# Editing a nanobody against an FAD-binding FR-type domain-containing protein

The target is an FAD-binding FR-type domain-containing protein from an Actinomycetales bacterium.

Target sequence: MTVAASLAITARAAGFIARTKVMFARPVVEIGGIVHEFNWLTTHRFVMRPGPQRITVYFKRKESTGAHATTTIDVLPGETVHLVATLEGKGRFSLKMRRDRMDPRTADRAV

Starting nanobody, numbered sequentially along the chain: QVQLQESGGGLVQAGGSLRLSCAASGNPVSLHNMGWYRQAPGKEREFVAAIYNNGVTDYADSVKGRFTISRDNAKNTVYLQMNSLKPEDTAVYYCASGSDEYWGQGTQVTVSS

All structures and binding effects described here are computed, not measured.

## The CDR loops and the target surface

Problem: Nanobody Leu31, in CDR1, has no lasting target contact. What does p.Leu31Arg do?

Solution: Predicted affinity is essentially unchanged, so the starting design remains the reference, the best design so far. Arg31 also lacks steady contacts, although nanobody Glu101 gains a salt bridge to target Lys62.

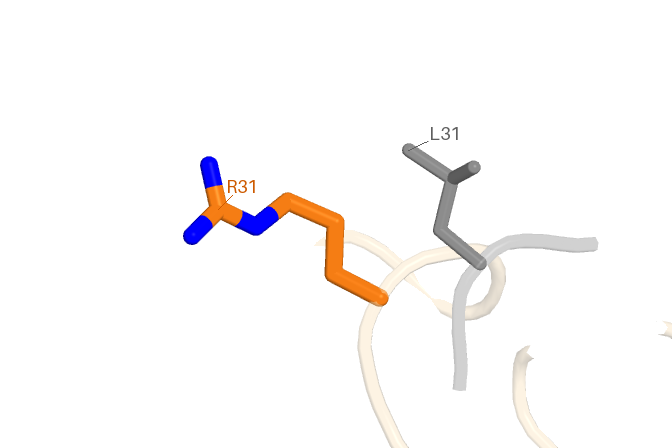
The p.Leu31Arg site has no target residue close enough to draw; close-ups show old side chains gray, new ones orange and target residues blue. Throughout, dashed lines are the polar contacts of just the one model drawn; some don't hold up in repeat predictions, and the text doesn't count them.

Problem: Asn53 in CDR2 grazes target Asn39, and Ser97 in CDR3 grazes target Phe24. How does p.Asn53Tyr with p.Ser97Ile fare?

Solution: The predicted effect is negative, and the reference stands. The variant cannot be placed reliably. Either larger side chain might crowd the interface.

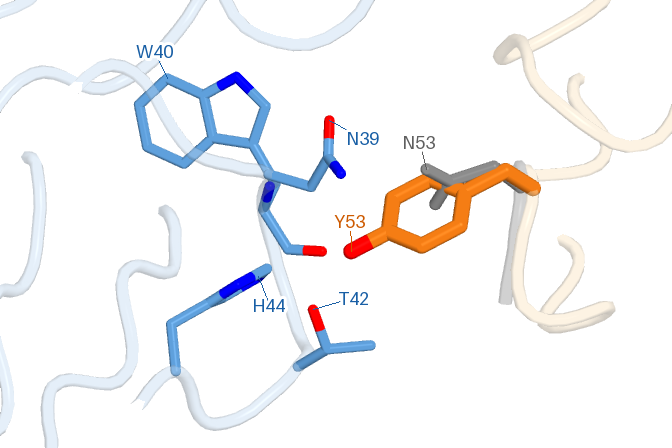
The p.Asn53Tyr edit, overlaid on the reference pose, near target Asn39, Trp40, Thr42 and His44.

Problem: In CDR1, His32 has no stable contact, while Asn33 hydrogen-bonds to the target's Val22 backbone and rests against its Met23. What follows from p.His32Tyr, p.Asn33Met and p.Asn53Glu?

Solution: Predicted affinity increases, and this variant becomes the reference. Tyr32 brushes target Arg26, Met33 lies against target Val22 and Met23, and Glu53 meets target Asn39. Nonpolar packing may suit this greasy helix better than the lost hydrogen bond, but no edit can be credited alone.

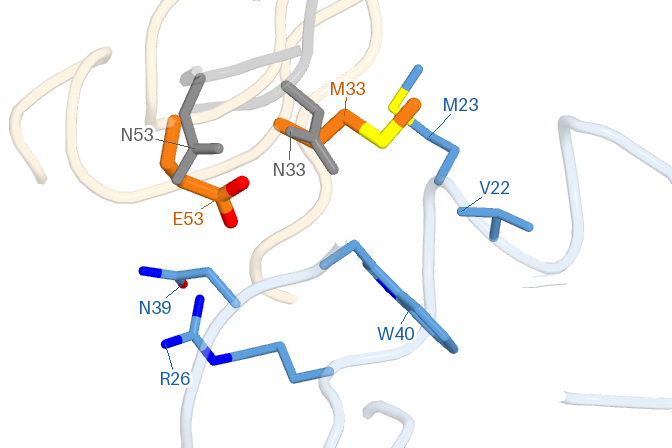
The p.Asn33Met and p.Asn53Glu edits with target Val22, Met23 and Asn39.

## CDR2 and CDR3 around the target helix

Problem: Nanobody Asp58 forms a salt bridge with target Arg19, Ala96 sits against target Phe24, and Gly98 skims target Met23 and Phe24. What do p.Asp58Asn, p.Ala96Pro and p.Gly98Asn do together?

Solution: They are predicted to diminish binding greatly and are dropped. No dependable pose emerges. Losing the charge or distorting CDR3 could be responsible.

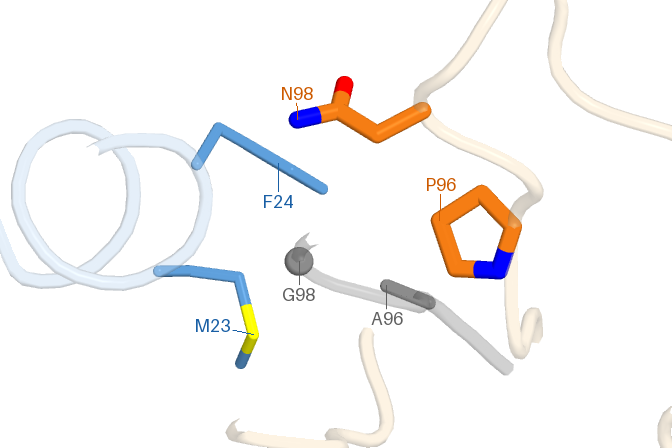
The p.Gly98Asn and p.Ala96Pro edits, overlaid on the reference pose, beside target Met23 and Phe24.

Problem: Glu101 in CDR3 leans on target Phe24 and forms a salt bridge with target Arg61. What is the effect of p.Glu101Asp?

Solution: Predicted affinity decreases sharply, so Glu101 stays. The binding geometry becomes uncertain. Aspartate keeps the charge but is one methylene shorter, suggesting that reach matters here.

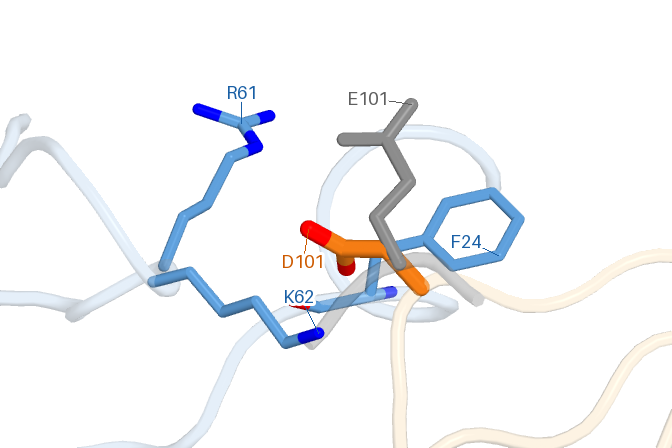
The p.Glu101Asp edit with target Phe24, Arg61 and Lys62.

Problem: In CDR2, Tyr52 lies against target Trp40 and Leu41, Asn54 hydrogen-bonds to target Thr42, and Asp58 pairs with target Arg19. How do p.Tyr52Met, p.Asn54Val and p.Asp58Glu fare?

Solution: The predicted effect is strongly negative, and the reference holds. The complex is not modelled with confidence. Losing the ring, losing the amide or lengthening the acid could each contribute.

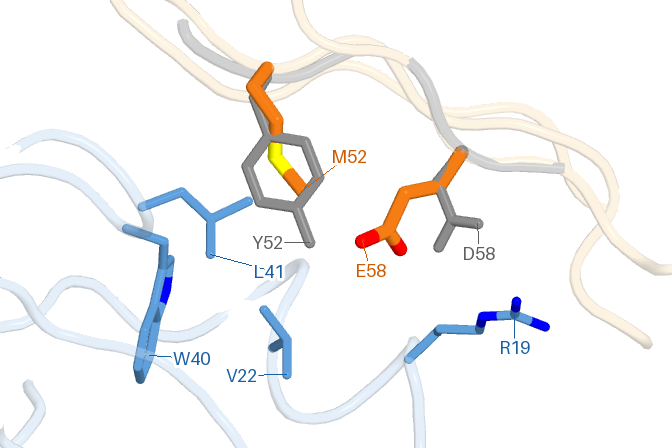
The p.Tyr52Met and p.Asp58Glu edits, overlaid on the reference pose, with target Arg19, Val22, Trp40 and Leu41.

Problem: The backbone of nanobody Tyr59 hydrogen-bonds to target Arg19, Gly98 skims the target helix, and Asp100 touches target Lys62. What comes of p.Tyr59His, p.Gly98Pro and p.Asp100Ser?

Solution: This combination is expected to reduce affinity severely and is discarded. Its placement is unreliable. Proline may restrict a loop that needs glycine's freedom, though the other edits could also matter.

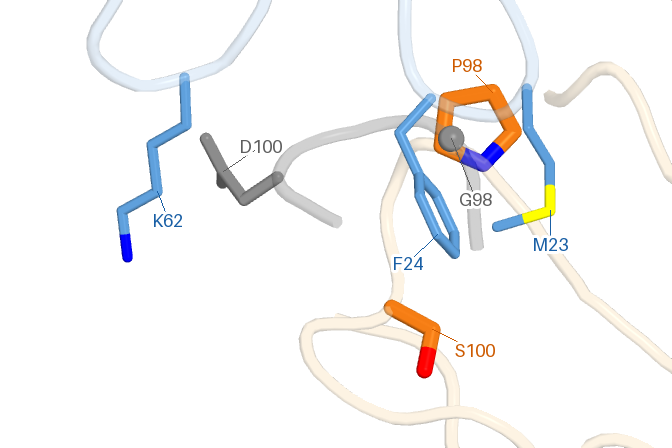
The p.Gly98Pro and p.Asp100Ser edits near target Met23, Phe24 and Lys62.

## Nanobody position 59 and the CDR1 loop

Problem: Nanobody Tyr59 reaches target Arg19 through its backbone. What does p.Tyr59Asp do alone?

Solution: Predicted affinity falls steeply, and Tyr59 is kept. No trustworthy pose results. The ring may support the local fold that positions this backbone.

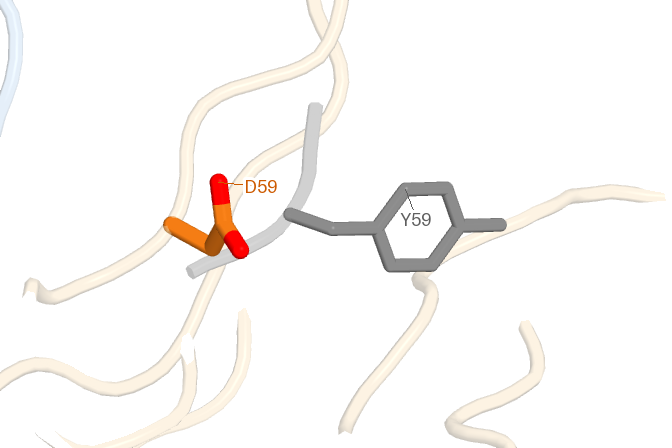
The p.Tyr59Asp site, with no target residue close enough to draw.

Problem: In CDR1, Pro28 has no persistent contact, and Leu31 now grazes target Arg26. How does p.Pro28Ile with p.Leu31Arg fare?

Solution: The pair is predicted to boost binding and joins the reference. Ile28 has no steady contact, and Arg31 only brushes target Asn39. Elsewhere, nanobody Tyr37 gains packing against target Met23, and Glu53 a hydrogen bond to target Thr42. The loop may settle differently. Arg31 alone was neutral in an earlier background, but Ile28 is never tested alone.

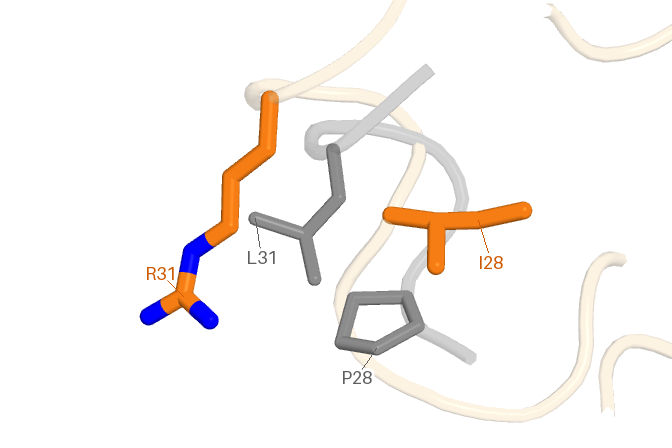
The p.Leu31Arg and p.Pro28Ile sites, with no target residue close enough to draw.

Problem: Nanobody Tyr59 retains its backbone bond to target Arg19. What does p.Tyr59Asp do in this reference?

Solution: The predicted effect is again strongly negative, and the edit is rejected. Asp59 barely reaches target Arg19. Nanobody Phe47 gains contact with target Phe16, but Tyr32 loses target Arg26, and Tyr37 loses its hydrogen bond and packing with target Thr20. These distant changes suggest that the whole nanobody shifts.

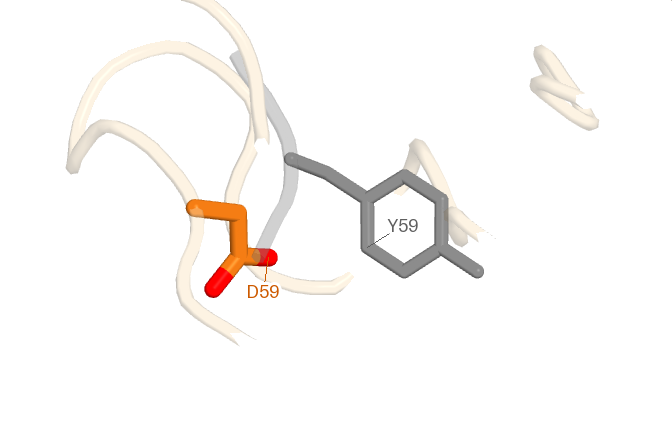
The p.Tyr59Asp edit in this background, with no target residue near enough to show.

## The nanobody face opposite target Met23 and Leu41

Problem: Ala50 in CDR2 lightly touches target Met23. What is the effect of p.Ala50Tyr?

Solution: Predicted affinity decreases, so Ala50 stays. Tyr50 hydrogen-bonds to the target backbone at Arg19 and Thr20 and presses against target Arg19, Val22 and Met23, while nanobody Phe47 gains target Phe16. However, Tyr32 loses target Arg26, and Tyr37 loses its hold on target Thr20. The ring probably makes its contacts by displacing existing ones.

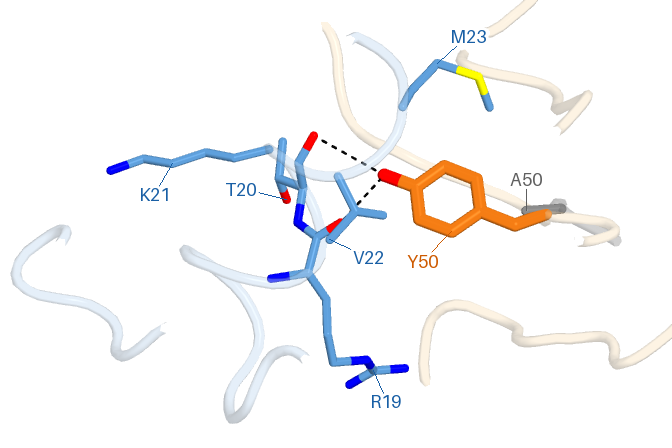
The p.Ala50Tyr edit beside target Arg19, Thr20, Val22 and Met23.

Problem: Nanobody Tyr52 rests on target Trp40 and Leu41, and Asn54 now only grazes target Leu41 and Thr42. What follows from p.Tyr52Leu with p.Asn54Ala?

Solution: The pair is predicted to diminish binding markedly and is not kept. Its pose is unresolved. Leucine, like methionine, may not replace a flat ring, but Asn54 changes in both variants too.

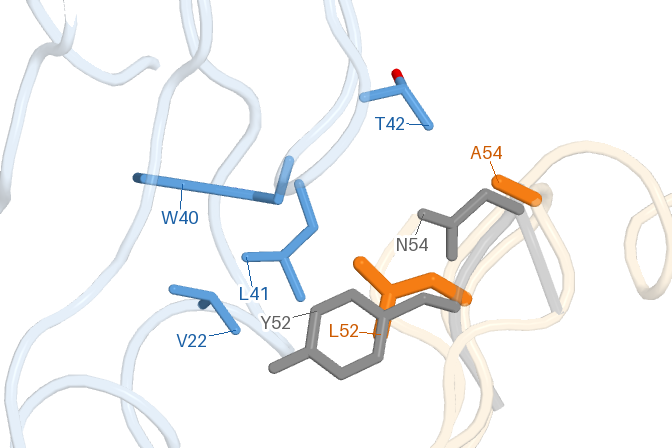
The p.Tyr52Leu and p.Asn54Ala edits with target Val22, Trp40, Leu41 and Thr42.

Problem: Gly35 in CDR1 just touches target Met23, and Asn54 borders target Leu41 and Thr42. How do p.Gly35Asp and p.Asn54Phe fare?

Solution: Predicted affinity drops heavily, leaving the reference in place. No convincing complex emerges. Position 35 may lack room for a side chain, or the CDR2 turn may need asparagine.

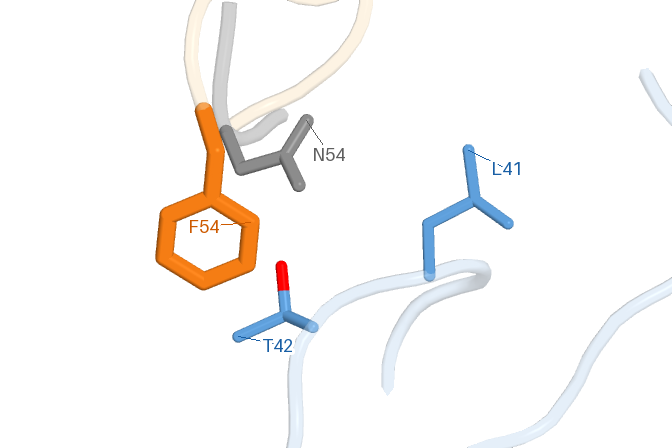
The p.Asn54Phe edit, overlaid on the reference pose, near target Leu41 and Thr42.

## The CDR loops near target Arg26 and Lys62

Problem: Nanobody Arg31 brushes target Asn39, Tyr32 lies against target Arg26, and Gly98 grazes target Met23 and Arg26. What do p.Arg31Ser, p.Tyr32Asp and p.Gly98Tyr do?

Solution: They are expected to reduce affinity greatly and are set aside. The pose is indeterminate. Possible causes include losing the ring at 32 and adding bulk at 98.

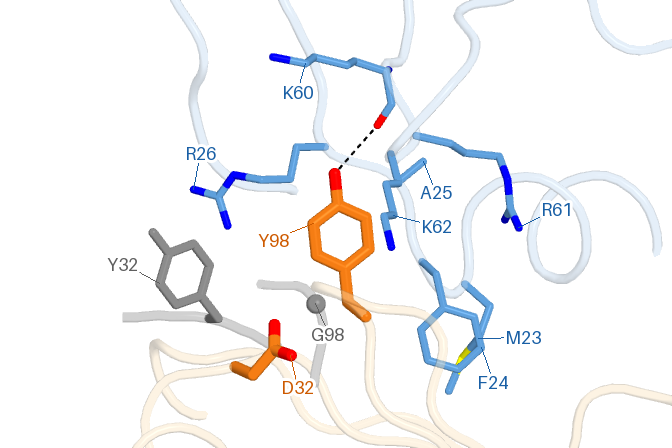
The p.Gly98Tyr and p.Tyr32Asp edits near target Met23, Phe24, Arg26 and Lys62.

Problem: Nanobody Gly35 and Gly98 both skim target Met23, with Gly98 also near target Arg26. How does p.Gly35Leu with p.Gly98Gln fare?

Solution: The predicted effect is strongly negative, so both glycines remain. The variant has no reliable placement. Added side chains may take space that the target helix needs.

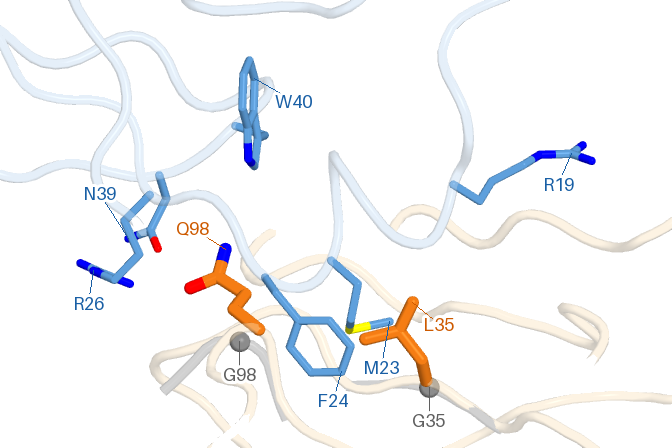
The p.Gly98Gln and p.Gly35Leu edits, overlaid on the reference pose, around target Met23, Phe24 and Arg26.

Problem: Nanobody Met33 covers target Val22 and Met23, Glu53 meets target Asn39 and hydrogen-bonds to target Thr42, and Asp100 grazes target Phe24 and Lys62. What comes of p.Met33Phe, p.Glu53Leu and p.Asp100Trp?

Solution: Predicted affinity decreases substantially, and the reference is retained. The docking is uncertain. Leucine cannot make the side-chain hydrogen bond, and either aromatic replacement might fit poorly.

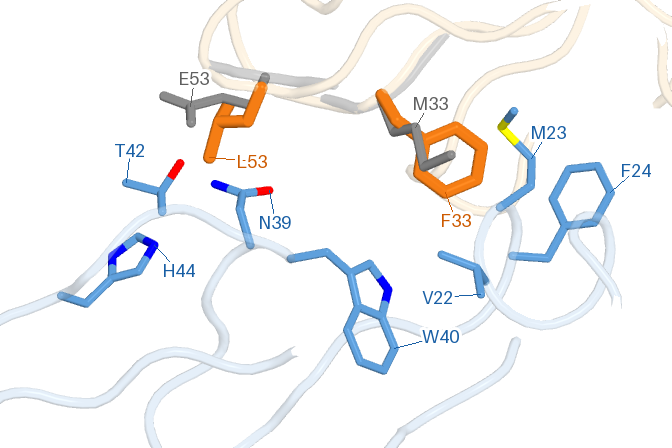
The p.Glu53Leu and p.Met33Phe edits, overlaid on the reference pose, with target Val22, Met23, Asn39 and Thr42.

Problem: Nanobody Asp100 has only glancing contact with target Phe24 and Lys62. What does p.Asp100Ile do?

Solution: The predicted effect is neutral, and the reference keeps Asp100. Ile100 brushes only target Phe24, suggesting that this charge contributes little.

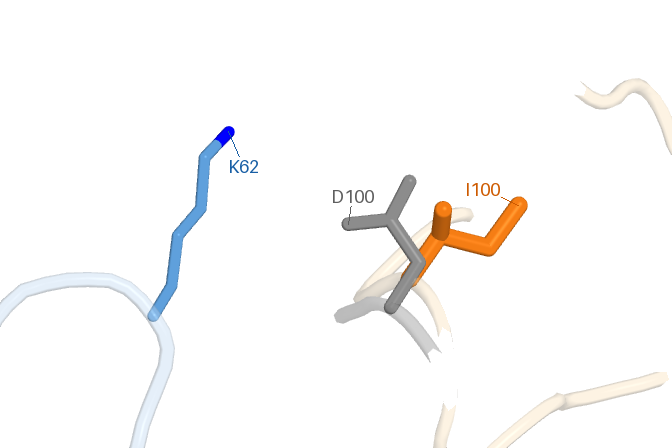
The p.Asp100Ile edit near target Lys62.

Problem: Ser99 in CDR3 has no lasting target contact. What is the effect of p.Ser99Ala?

Solution: The edit is expected to enhance affinity and enters the reference. Ala99 has no steady contact either, so contacts do not explain the gain.

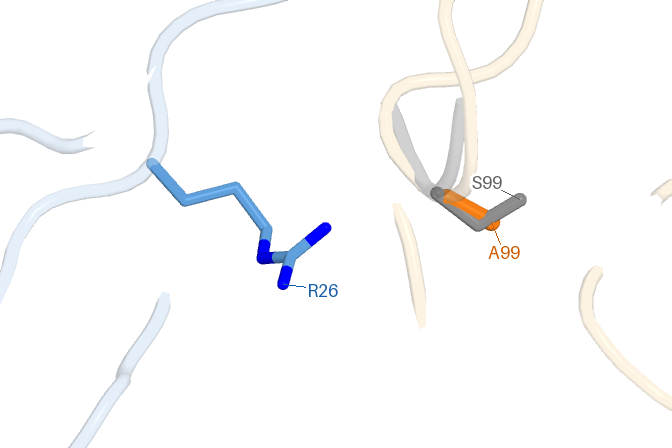
The p.Ser99Ala edit near target Arg26.

## What the predictions favor

The best design carries p.Pro28Ile, p.Leu31Arg, p.His32Tyr, p.Asn33Met, p.Asn53Glu and p.Ser99Ala. Its interface is modelled confidently, and its predicted binding is far better than that of the starting nanobody.

Best design: QVQLQESGGGLVQAGGSLRLSCAASGNIVSRYMMGWYRQAPGKEREFVAAIYENGVTDYADSVKGRFTISRDNAKNTVYLQMNSLKPEDTAVYYCASGADEYWGQGTQVTVSS

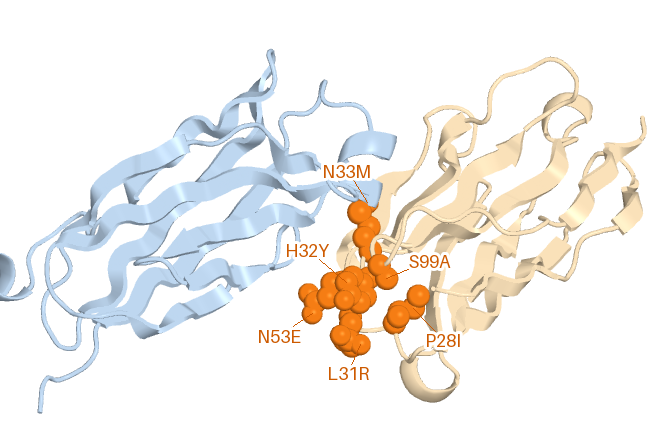
The whole complex, with the target pale blue, the nanobody pale orange and side chains that differ from the start as orange spheres.

The predictions favor nonpolar cover for target Val22, Met23 and Phe24, supplied by nanobody Met33, Tyr37, Ala96 and Trp103. Tyr37 also hydrogen-bonds to target Thr20. On the neighboring target loop, nanobody Tyr52 and Val56 cover Leu41, Tyr52 also meets Trp40, and Glu53 offers a polar partner to Asn39 and Thr42.

The target's arginines take acids and rings. Arg19 meets nanobody Asp58, Phe47 and the Tyr59 backbone, Arg26 meets Tyr32, and Arg61 pairs with Glu101, whose length appears important.

Single edits argue against shortening nanobody Glu101, putting aspartate at 59 or placing a bulky ring at 50. Combined edits suggest, less firmly, keeping Gly35, Gly98, Tyr52, Asn54 and Asp58. Overall, the predictions favor preserving the close fit around the target helix over adding bulk for extra contacts.